The target is 2-amino-4-hydroxy-6-hydroxymethyldihydropteridine pyrophosphokinase from Segatella.

Target sequence: MSNSVKIILSIGSNVNQMENVLYAKSLLKCLLDNIHFTEMIWTEPIGIVSDKYVNCMAEAMTAMHLDKLQFELKKIEQLCGRQPEDKERGTVHMDIDILKYGDKRLHLKDWERPYVKQLMVLL

Starting nanobody binder, numbered sequentially along the chain: QVQLQESGGGLVQPGGSLRLSCAASGSISTPLAMGWYRQAPGKQRELVAAISITGVSLYADSVKGRFTISRDNAKNTVYLQMNSLKPEDTAVYYCTARYRGPPRLYWGQGTQVTVSS

Structure prediction before any mutation:
């Protein structure tokens, strides 16, 4: 029997937003099974001065341990063009955060963000 | 006018190996990411592997441990070493490249890989 767990992901980009999110979705489909995405929405940046974001969320199943999953998601961020200098520029080519891994909640402050509340009910 | 030229496809028996190559031309910049998709008859096109400009790679679960993606940035070329081939690997394999700026995928014409006894 597979030891799959249910996960919830937050996905966002503030540069080439639609194209980067679409590319990340294609890579996530390769990485994860039974993945379901919410609609993509435009949101205002929080905590930085930047262009608007495109955000969506995803629900999926994985047999990966949490640290392996985090490692694989970091590869997707790099494939979308993440660079060391992006932080100074306020540029987010791709951020993928695990909000829930099985029964474990992560990034607890993000759960209070309006777009997370908006998209979570659509999962 | 970015062009992608695949080579290395062919017919091989189960358990065999093939090495695919794809050279990107028509742009002065190095592709941000390169990769391989495949499409089997009657199925949707799927990602096989992708590799970033710095060599970070991602694989579909169905090919992990059997396929290795690599790239030569000086030649703008991506490779796919395919080992332990199975009949279910039979597909047209498409090379892709993604550049900085408006990032869209550019596609090659495809090369047929057939795994059959």
């Amino acid at each position: 029997m597979s030891n799959s767990v249910k996960i919830i992901l937050s996905i966002g980009s503030n540069v080439n937003q639609m194209e980067n999110v679409l590319y990340a979705k294609s890579l996530l489909k390769c990485l994860l099974d039974n993945i379901h995405f919410t609609e993509m929405i435009w949101t205002e940046p929080i905590g930085i001065v930047s262009d608007k974001y495109v955000n969506c969320m995803a629900e999926a199943m994985t047999a990966m341990h949490l640290d392996k999953l985090q490692f694989e998601l970091k590869k997707i961020e790099q494939l979308c063009g993440r660079q060391p200098e992006d932080k100074e520029r306020g540029t987010v080519h791709m951020d993928i955060d695990i909000l829930k891994y099985g029964d474990k909640r992560l990034h607890l402050k993000d759960w209070e963000r309006p777009y997370v509340k908006q998209l979570m009910v659509l999962l | 006018q970015v062009q992608l030229q695949e080579s290395g496809g062919g017919l091989v028996q189960p358990g065999g190996s093939l090495r695919l190559s794809c050279a990107a031309s028509g742009s002065i910049s190095t592709p941000l990411a390169m990769g391989w998709y495949r499409q089997a008859p009657g199925k949707q096109r799927e990602l096989v592997a992708a590799i970033s400009i710095t060599g970070v790679s991602l694989y579909a679960d169905s090919v992990k441990g059997r396929f290795t993606i690599s790239r030569d940035n000086a030649k703008n070329t991506v490779y796919l070493q395919m080992n332990s081939l199975k009949p279910e690997d039979t597909a047209v394999y498409y090379c892709t490249a993604r550049y900085r700026g408006p990032p869209r995928l550019y596609w090659g014409q495809g090369t047929q890989v057939t795994v059959s006894s």

All structures and binding effects here are computed predictions, not measurements.

## Variant 1

Does mutating the binder's Ala50 to Leu and Val56 to Glu reduce its affinity for the target?

Prediction: Yes, affinity seems to fall sharply. In the starting CDR2, Ala50 rests against target Leu79, and Val56 against target Lys75 and Gln78. The variant has no reliable modelled pose. Leucine may crowd a tight spot, or glutamate may disturb nonpolar packing. The starting design remains the parent sequence.

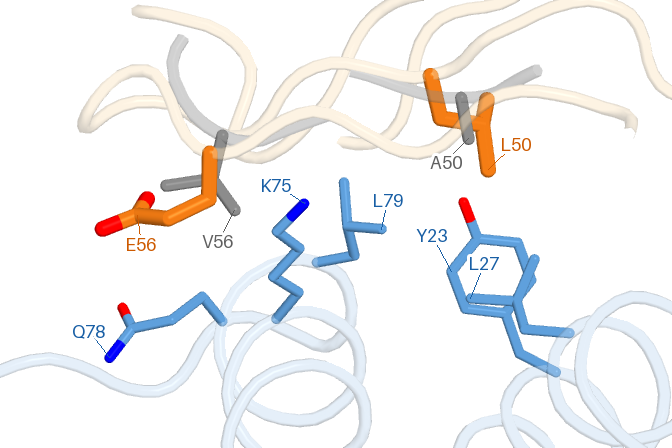
Ala50 to Leu and Val56 to Glu near target Lys75, Gln78 and Leu79, with old side chains gray, new ones orange and target residues blue. Only one of the repeated predictions is pictured each time, with dashes for its possible hydrogen bonds; some don't hold up in repeat predictions, and the text doesn't count them.

## Variant 2

Would one anticipate the Leu32 to His, Val56 to Ala variant to bind less well than the parent sequence?

Prediction: No, better binding is anticipated. In CDR1, His32 keeps leucine's contact with target Gly81, and its polar ring adds a hydrogen bond to the target's Leu79 backbone. Ala56 still meets target Lys75 but gives up Gln78. Binder Ala33 gains packing against target Leu79, and binder Leu58 against target Cys30 and Leu31. Either mutation could be responsible, and both are carried forward.

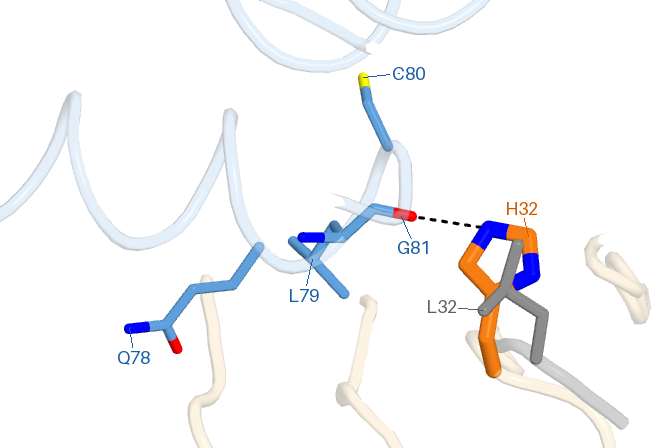
Leu32 to His beside target Gln78, Leu79, Cys80 and Gly81.

## Variant 3

Is combining Tyr59 to Met, Arg98 to Thr, Arg100 to Thr and Pro103 to Asn a gain or a loss for binding?

Prediction: Seemingly a large loss. In CDR3, Arg98 hydrogen-bonds to target Glu19 and Asn20 and lies against Tyr23. Arg100 hydrogen-bonds to target Asn16, Gly81, Gln83 and His93 and pairs with Asp86, while Pro103 meets target Asn16 and Glu19. The replacements keep almost none of this, probably in part because threonine lacks arginine's reach. CDR2 position 59 only grazes target Cys30 either way. The parent sequence stands.

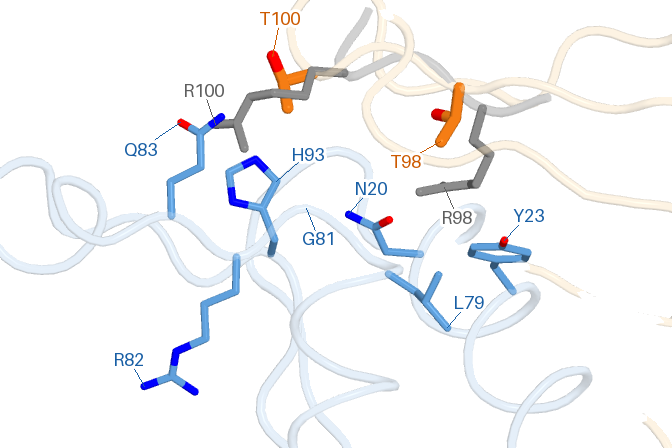
Arg98 to Thr and Arg100 to Thr near target Asn20, Tyr23, Gly81, Gln83 and His93.

## Variant 4

With Ser52 to His, Ala56 to Ile, Tyr59 to Lys and Leu105 to Met, does the binder lose or gain affinity?

Prediction: It is expected to gain affinity. In CDR2, the longer His52 keeps serine's contact with target Leu79, reaches Gln78 and hydrogen-bonds to that residue's backbone. The others keep their partners: Ile56 meets target Lys75, Lys59 brushes target Cys30, and CDR3's Met105 lies on target Tyr23. Some contacts fade at binder Ala33, Arg100 and Pro103. His52 is a plausible but untested source of the gain, and all four mutations join the parent sequence.

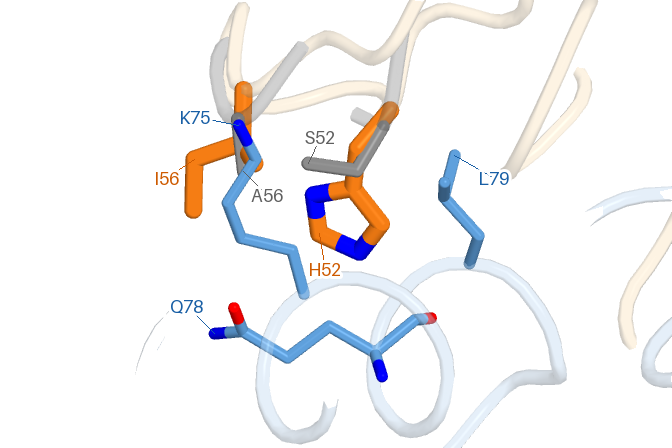
Ser52 to His and Ala56 to Ile beside target Lys75, Gln78 and Leu79.

## Variant 5

Is the Ala50 to Leu, Pro102 to Asn variant a weaker or stronger partner for the target?

Prediction: Much weaker, it appears, with no dependable pose. CDR3's Pro102 only skims target Asn16, though its ring may stiffen the loop. Leu50 has now featured in two steep predicted losses, suggesting little room beside target Leu79, but it is never tested alone. Neither mutation is kept.

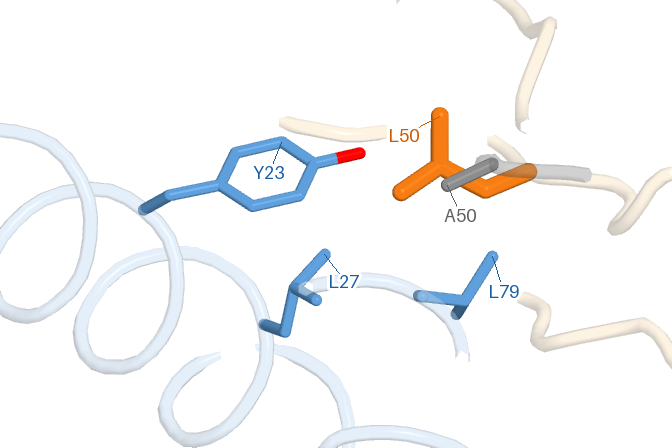
Ala50 to Leu near target Tyr23, Leu27 and Leu79.

## Variant 6

Do Ala33 to Val, Ile56 to Leu, Leu58 to Phe and Arg100 to Asp together reduce affinity?

Prediction: Yes, affinity seems to drop steeply, and no convincing complex emerges. CDR2's Leu58 sits against target Cys30 and Ile76, where phenylalanine may be too bulky. Asp100 could repel target Asp86, arginine's salt-bridge partner. Val33 adds bulk near target Tyr23 and Leu79, and Leu56 changes the shape facing target Lys75. These effects cannot be separated, and the parent sequence stays.

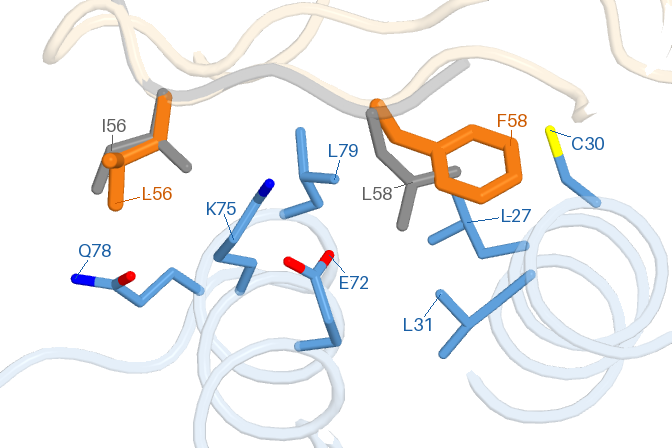
Leu58 to Phe and Ile56 to Leu, overlaid on the parent's pose, near target Leu27, Cys30, Leu31, Lys75 and Leu79.

## Variant 7

Would one expect the Arg100 to Lys, Arg104 to Gln variant to bind less well than the parent sequence?

Prediction: No, comparable binding is expected. Lys100 still lies against target Gln83 but loses arginine's hydrogen bonds to Gly81 and Gln83 and its salt bridge with Asp86. Gln104, also in CDR3, lets go of target Glu19. Those interactions apparently contribute little overall. The parent sequence is unchanged.

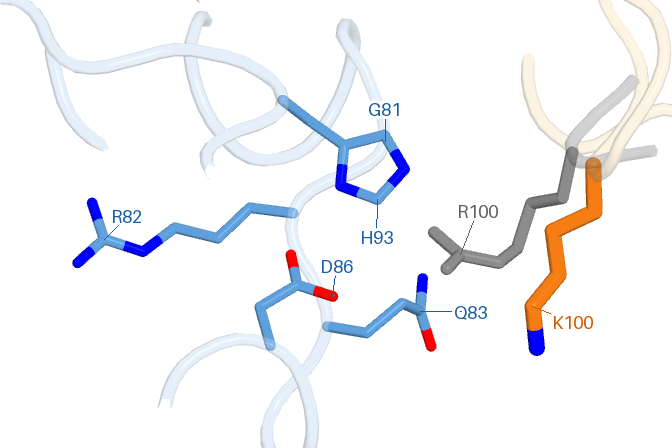
Arg100 to Lys near target Gly81, Gln83, Asp86 and His93.

## Variant 8

Is the combination of His32 to Leu, Ser57 to Pro, Arg98 to Leu and Met105 to Leu a gain or a loss?

Prediction: Seemingly a heavy loss, leaving the pose uncertain. Leucines at 32 and 105 restore starting residues, so suspicion falls on the others. CDR2's Ser57 hydrogen-bonds through its backbone to target Lys75, and proline, rigid and lacking an amide hydrogen, could disrupt that. Leu98 cannot supply arginine's hydrogen bond to target Asn20. None of these is adopted.

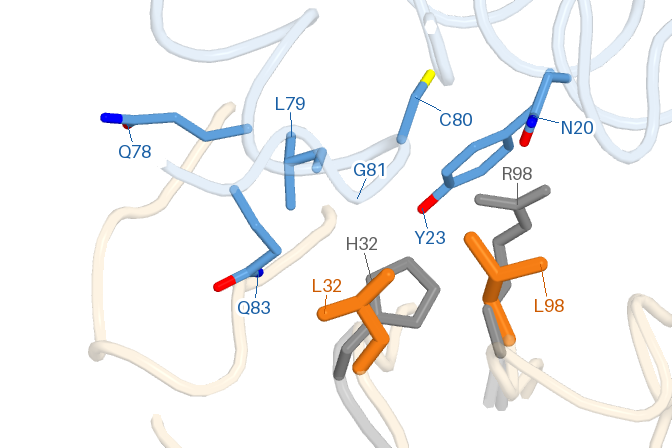
Arg98 to Leu and His32 to Leu near target Asn20, Tyr23, Leu79 and Gly81.

## Variant 9

Does the Arg104 to Lys variant lose or gain affinity relative to the parent sequence?

Prediction: Neither gain nor loss is expected. Arg104 rests against target Glu19, which lysine only grazes. As with glutamine earlier, loosening this contact seems to cost little. Arg104 stays.

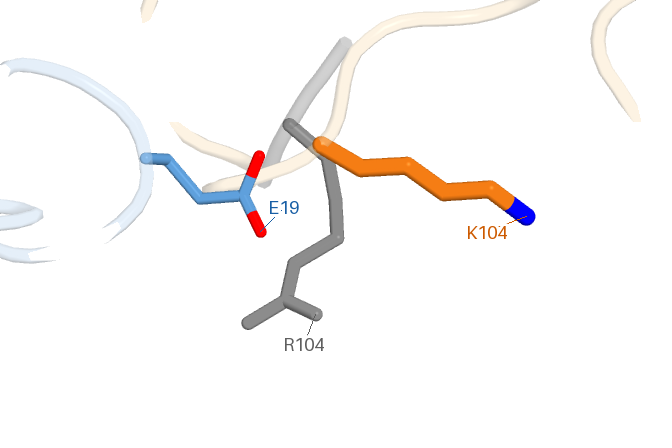
Arg104 to Lys beside target Glu19.

## Variant 10

Is the Ala33 to Leu, Arg104 to Val variant a weaker or stronger partner?

Prediction: Far weaker, it appears, with no trustworthy pose. CDR1's Ala33 lies just within reach of target Tyr23 and Leu79, so leucine may not fit. Position 104 tolerates glutamine and lysine, which points toward Leu33, although branched valine could also distort CDR3. Both mutations are dropped.

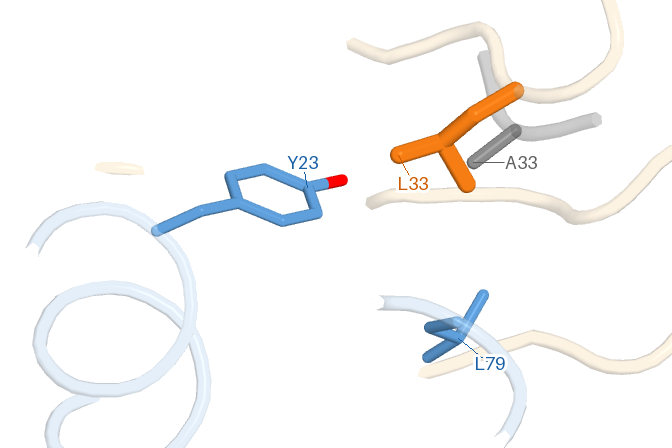
Ala33 to Leu near target Tyr23 and Leu79.

## Variant 11

Does His32 to Ile reduce the binder's affinity?

Prediction: No, affinity seems steady. Isoleucine loses both the hydrogen bond to the target's Leu79 backbone and the contact with Gly81. Binder Arg100 also releases target Gly81, while binder Arg104 gains a backbone hydrogen bond to target Glu19. Histidine's contacts therefore look dispensable or easily offset, which cautions against crediting it for the second variant's gain. His32 is retained.

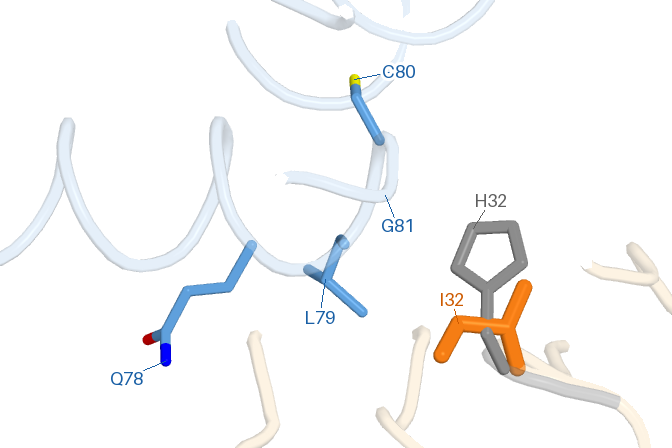
His32 to Ile beside target Gln78, Leu79, Cys80 and Gly81.

## Variant 12

Would one anticipate weaker binding from the Leu58 to Lys, Arg100 to Ala variant?

Prediction: Yes, much weaker binding is anticipated, and no pose is well supported. Lys58 would bring a charge into the hydrophobic patch at target Cys30 and Ile76, where shedding water is costly. Ala100 is probably too short to cover target Gln83. Either could be to blame, and the parent sequence holds.

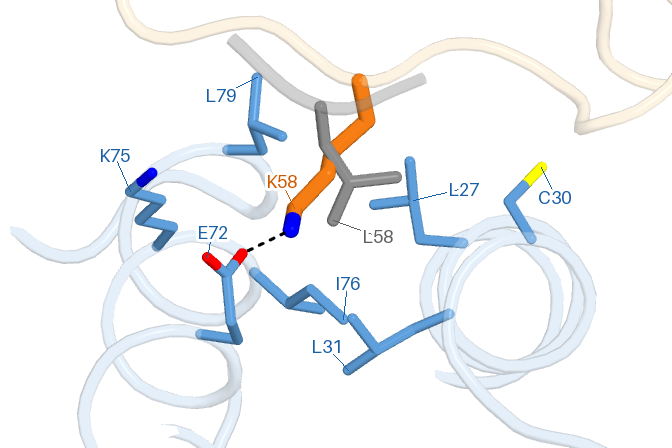
Leu58 to Lys near target Leu27, Cys30, Leu31, Ile76 and Leu79.

## Variant 13

Is Arg100 to Tyr a gain or a loss for binding?

Prediction: Seemingly a gain. Tyrosine gives up arginine's hydrogen bonds and its salt bridge with target Asp86, and packs against target Gly81 and Gln83. Nearby, binder Arg98 gains a salt bridge with target Glu19 and a hydrogen bond to the Cys80 backbone, and the backbone of binder Met105 bonds to target Glu19. A broad ring may suit this target loop and help CDR3 settle. Tyr100 enters the parent sequence.

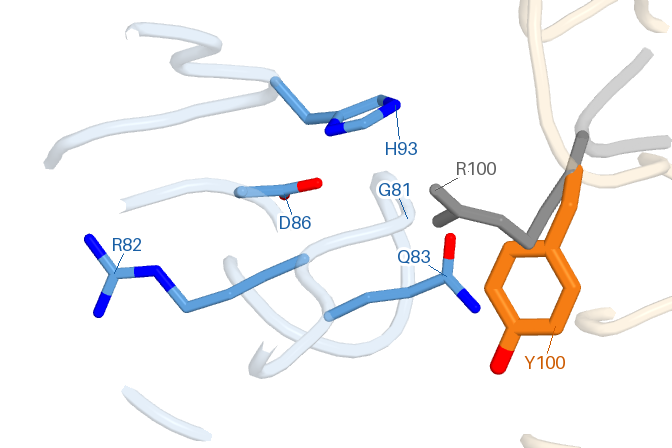
Arg100 to Tyr near target Gly81, Gln83, Asp86 and His93.

## Variant 14

Does the Arg98 to Leu variant lose or gain affinity?

Prediction: It is expected to lose affinity. Leucine still lies against target Tyr23 but forfeits the Glu19 salt bridge and the hydrogen bonds to Asn20 and Cys80. Binder His32 and Tyr100 find new hydrogen bonds to the target backbone, apparently without compensating, and Tyr100 leaves target Gln83. This lone mutation suggests that arginine's charged tip matters, and Arg98 is kept.

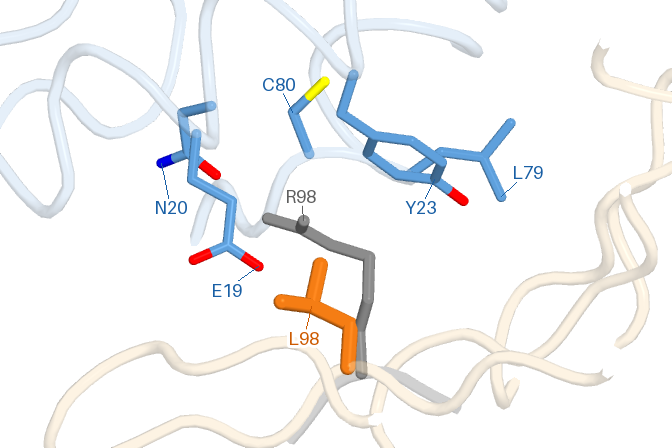
Arg98 to Leu near target Glu19, Asn20, Tyr23 and Cys80.

## Variant 15

Is the Ala50 to Gly, Ile56 to Leu variant a weaker or stronger partner?

Prediction: Weaker, it appears. Without alanine's methyl group, Gly50 hardly reaches target Leu79, although binder Ala33 now meets it. Leu56 keeps target Lys75 but loses Gln78, which isoleucine touches in the current parent sequence. Thinner packing at either position may explain the result, and neither mutation is carried forward.

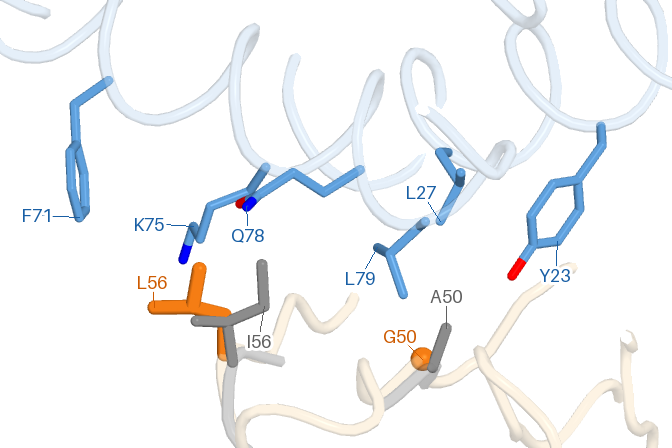
Ala50 to Gly and Ile56 to Leu near target Lys75, Gln78 and Leu79.

## Variant 16

Does Ile56 to Thr reduce affinity?

Prediction: No, affinity seems unchanged. The smaller, similarly branched threonine holds target Lys75 and loses Gln78. That contact thus looks expendable, hinting that Gly50 drives the previous loss, though leucine's shape could also matter. Ile56 remains.

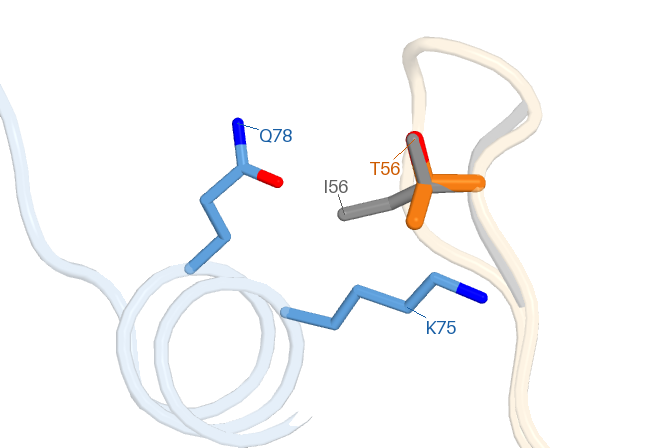
Ile56 to Thr beside target Lys75 and Gln78.

## The overall best design

Variant 13 is the best design, with a confidently modelled interface and far better predicted binding than the start. It carries His32, His52, Ile56, Lys59, Tyr100 and Met105.

Final sequence: QVQLQESGGGLVQPGGSLRLSCAASGSISTPHAMGWYRQAPGKQRELVAAIHITGISLKADSVKGRFTISRDNAKNTVYLQMNSLKPEDTAVYYCTARYYGPPRMYWGQGTQVTVSS

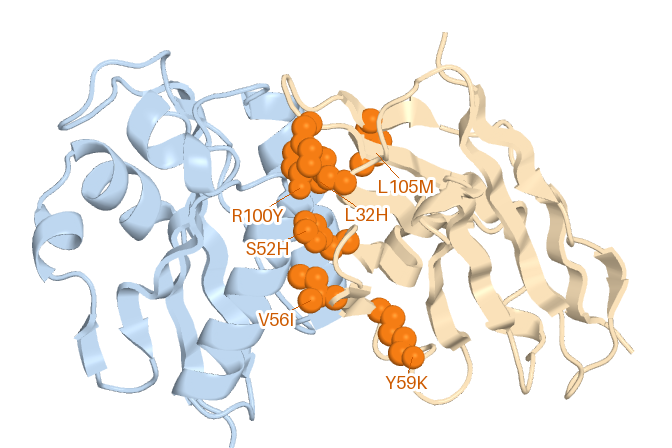
The whole final complex, with the target pale blue, the binder pale orange and side chains that differ from the start as orange spheres.

## What the target wants

The predictions favor a binder that covers the target's hydrophobic helical surface at Leu27, Cys30, Ile76 and Leu79 with framework Leu47 and CDR2's Ala50 and Leu58. Around this patch, His52 meets target Gln78 and Leu79, the Ser57 backbone bonds to target Lys75, and framework Tyr37 bonds to target Ser26.

The clearest preferences are in CDR3: arginine at 98, long and charged enough to engage target Glu19, Asn20 and the Cys80 backbone, and tyrosine at 100, lying against target Gly81 and Gln83. The binder is more forgiving at 32 (histidine or isoleucine), 56 (isoleucine or threonine) and 104 (arginine, lysine or glutamine).

The predictions argue against leucine at 98. More tentatively, since these appear only in combinations, they disfavor enlarging Ala33, enlarging or shrinking Ala50, proline at 57, an aromatic or charged residue at 58, and small or acidic residues at 100.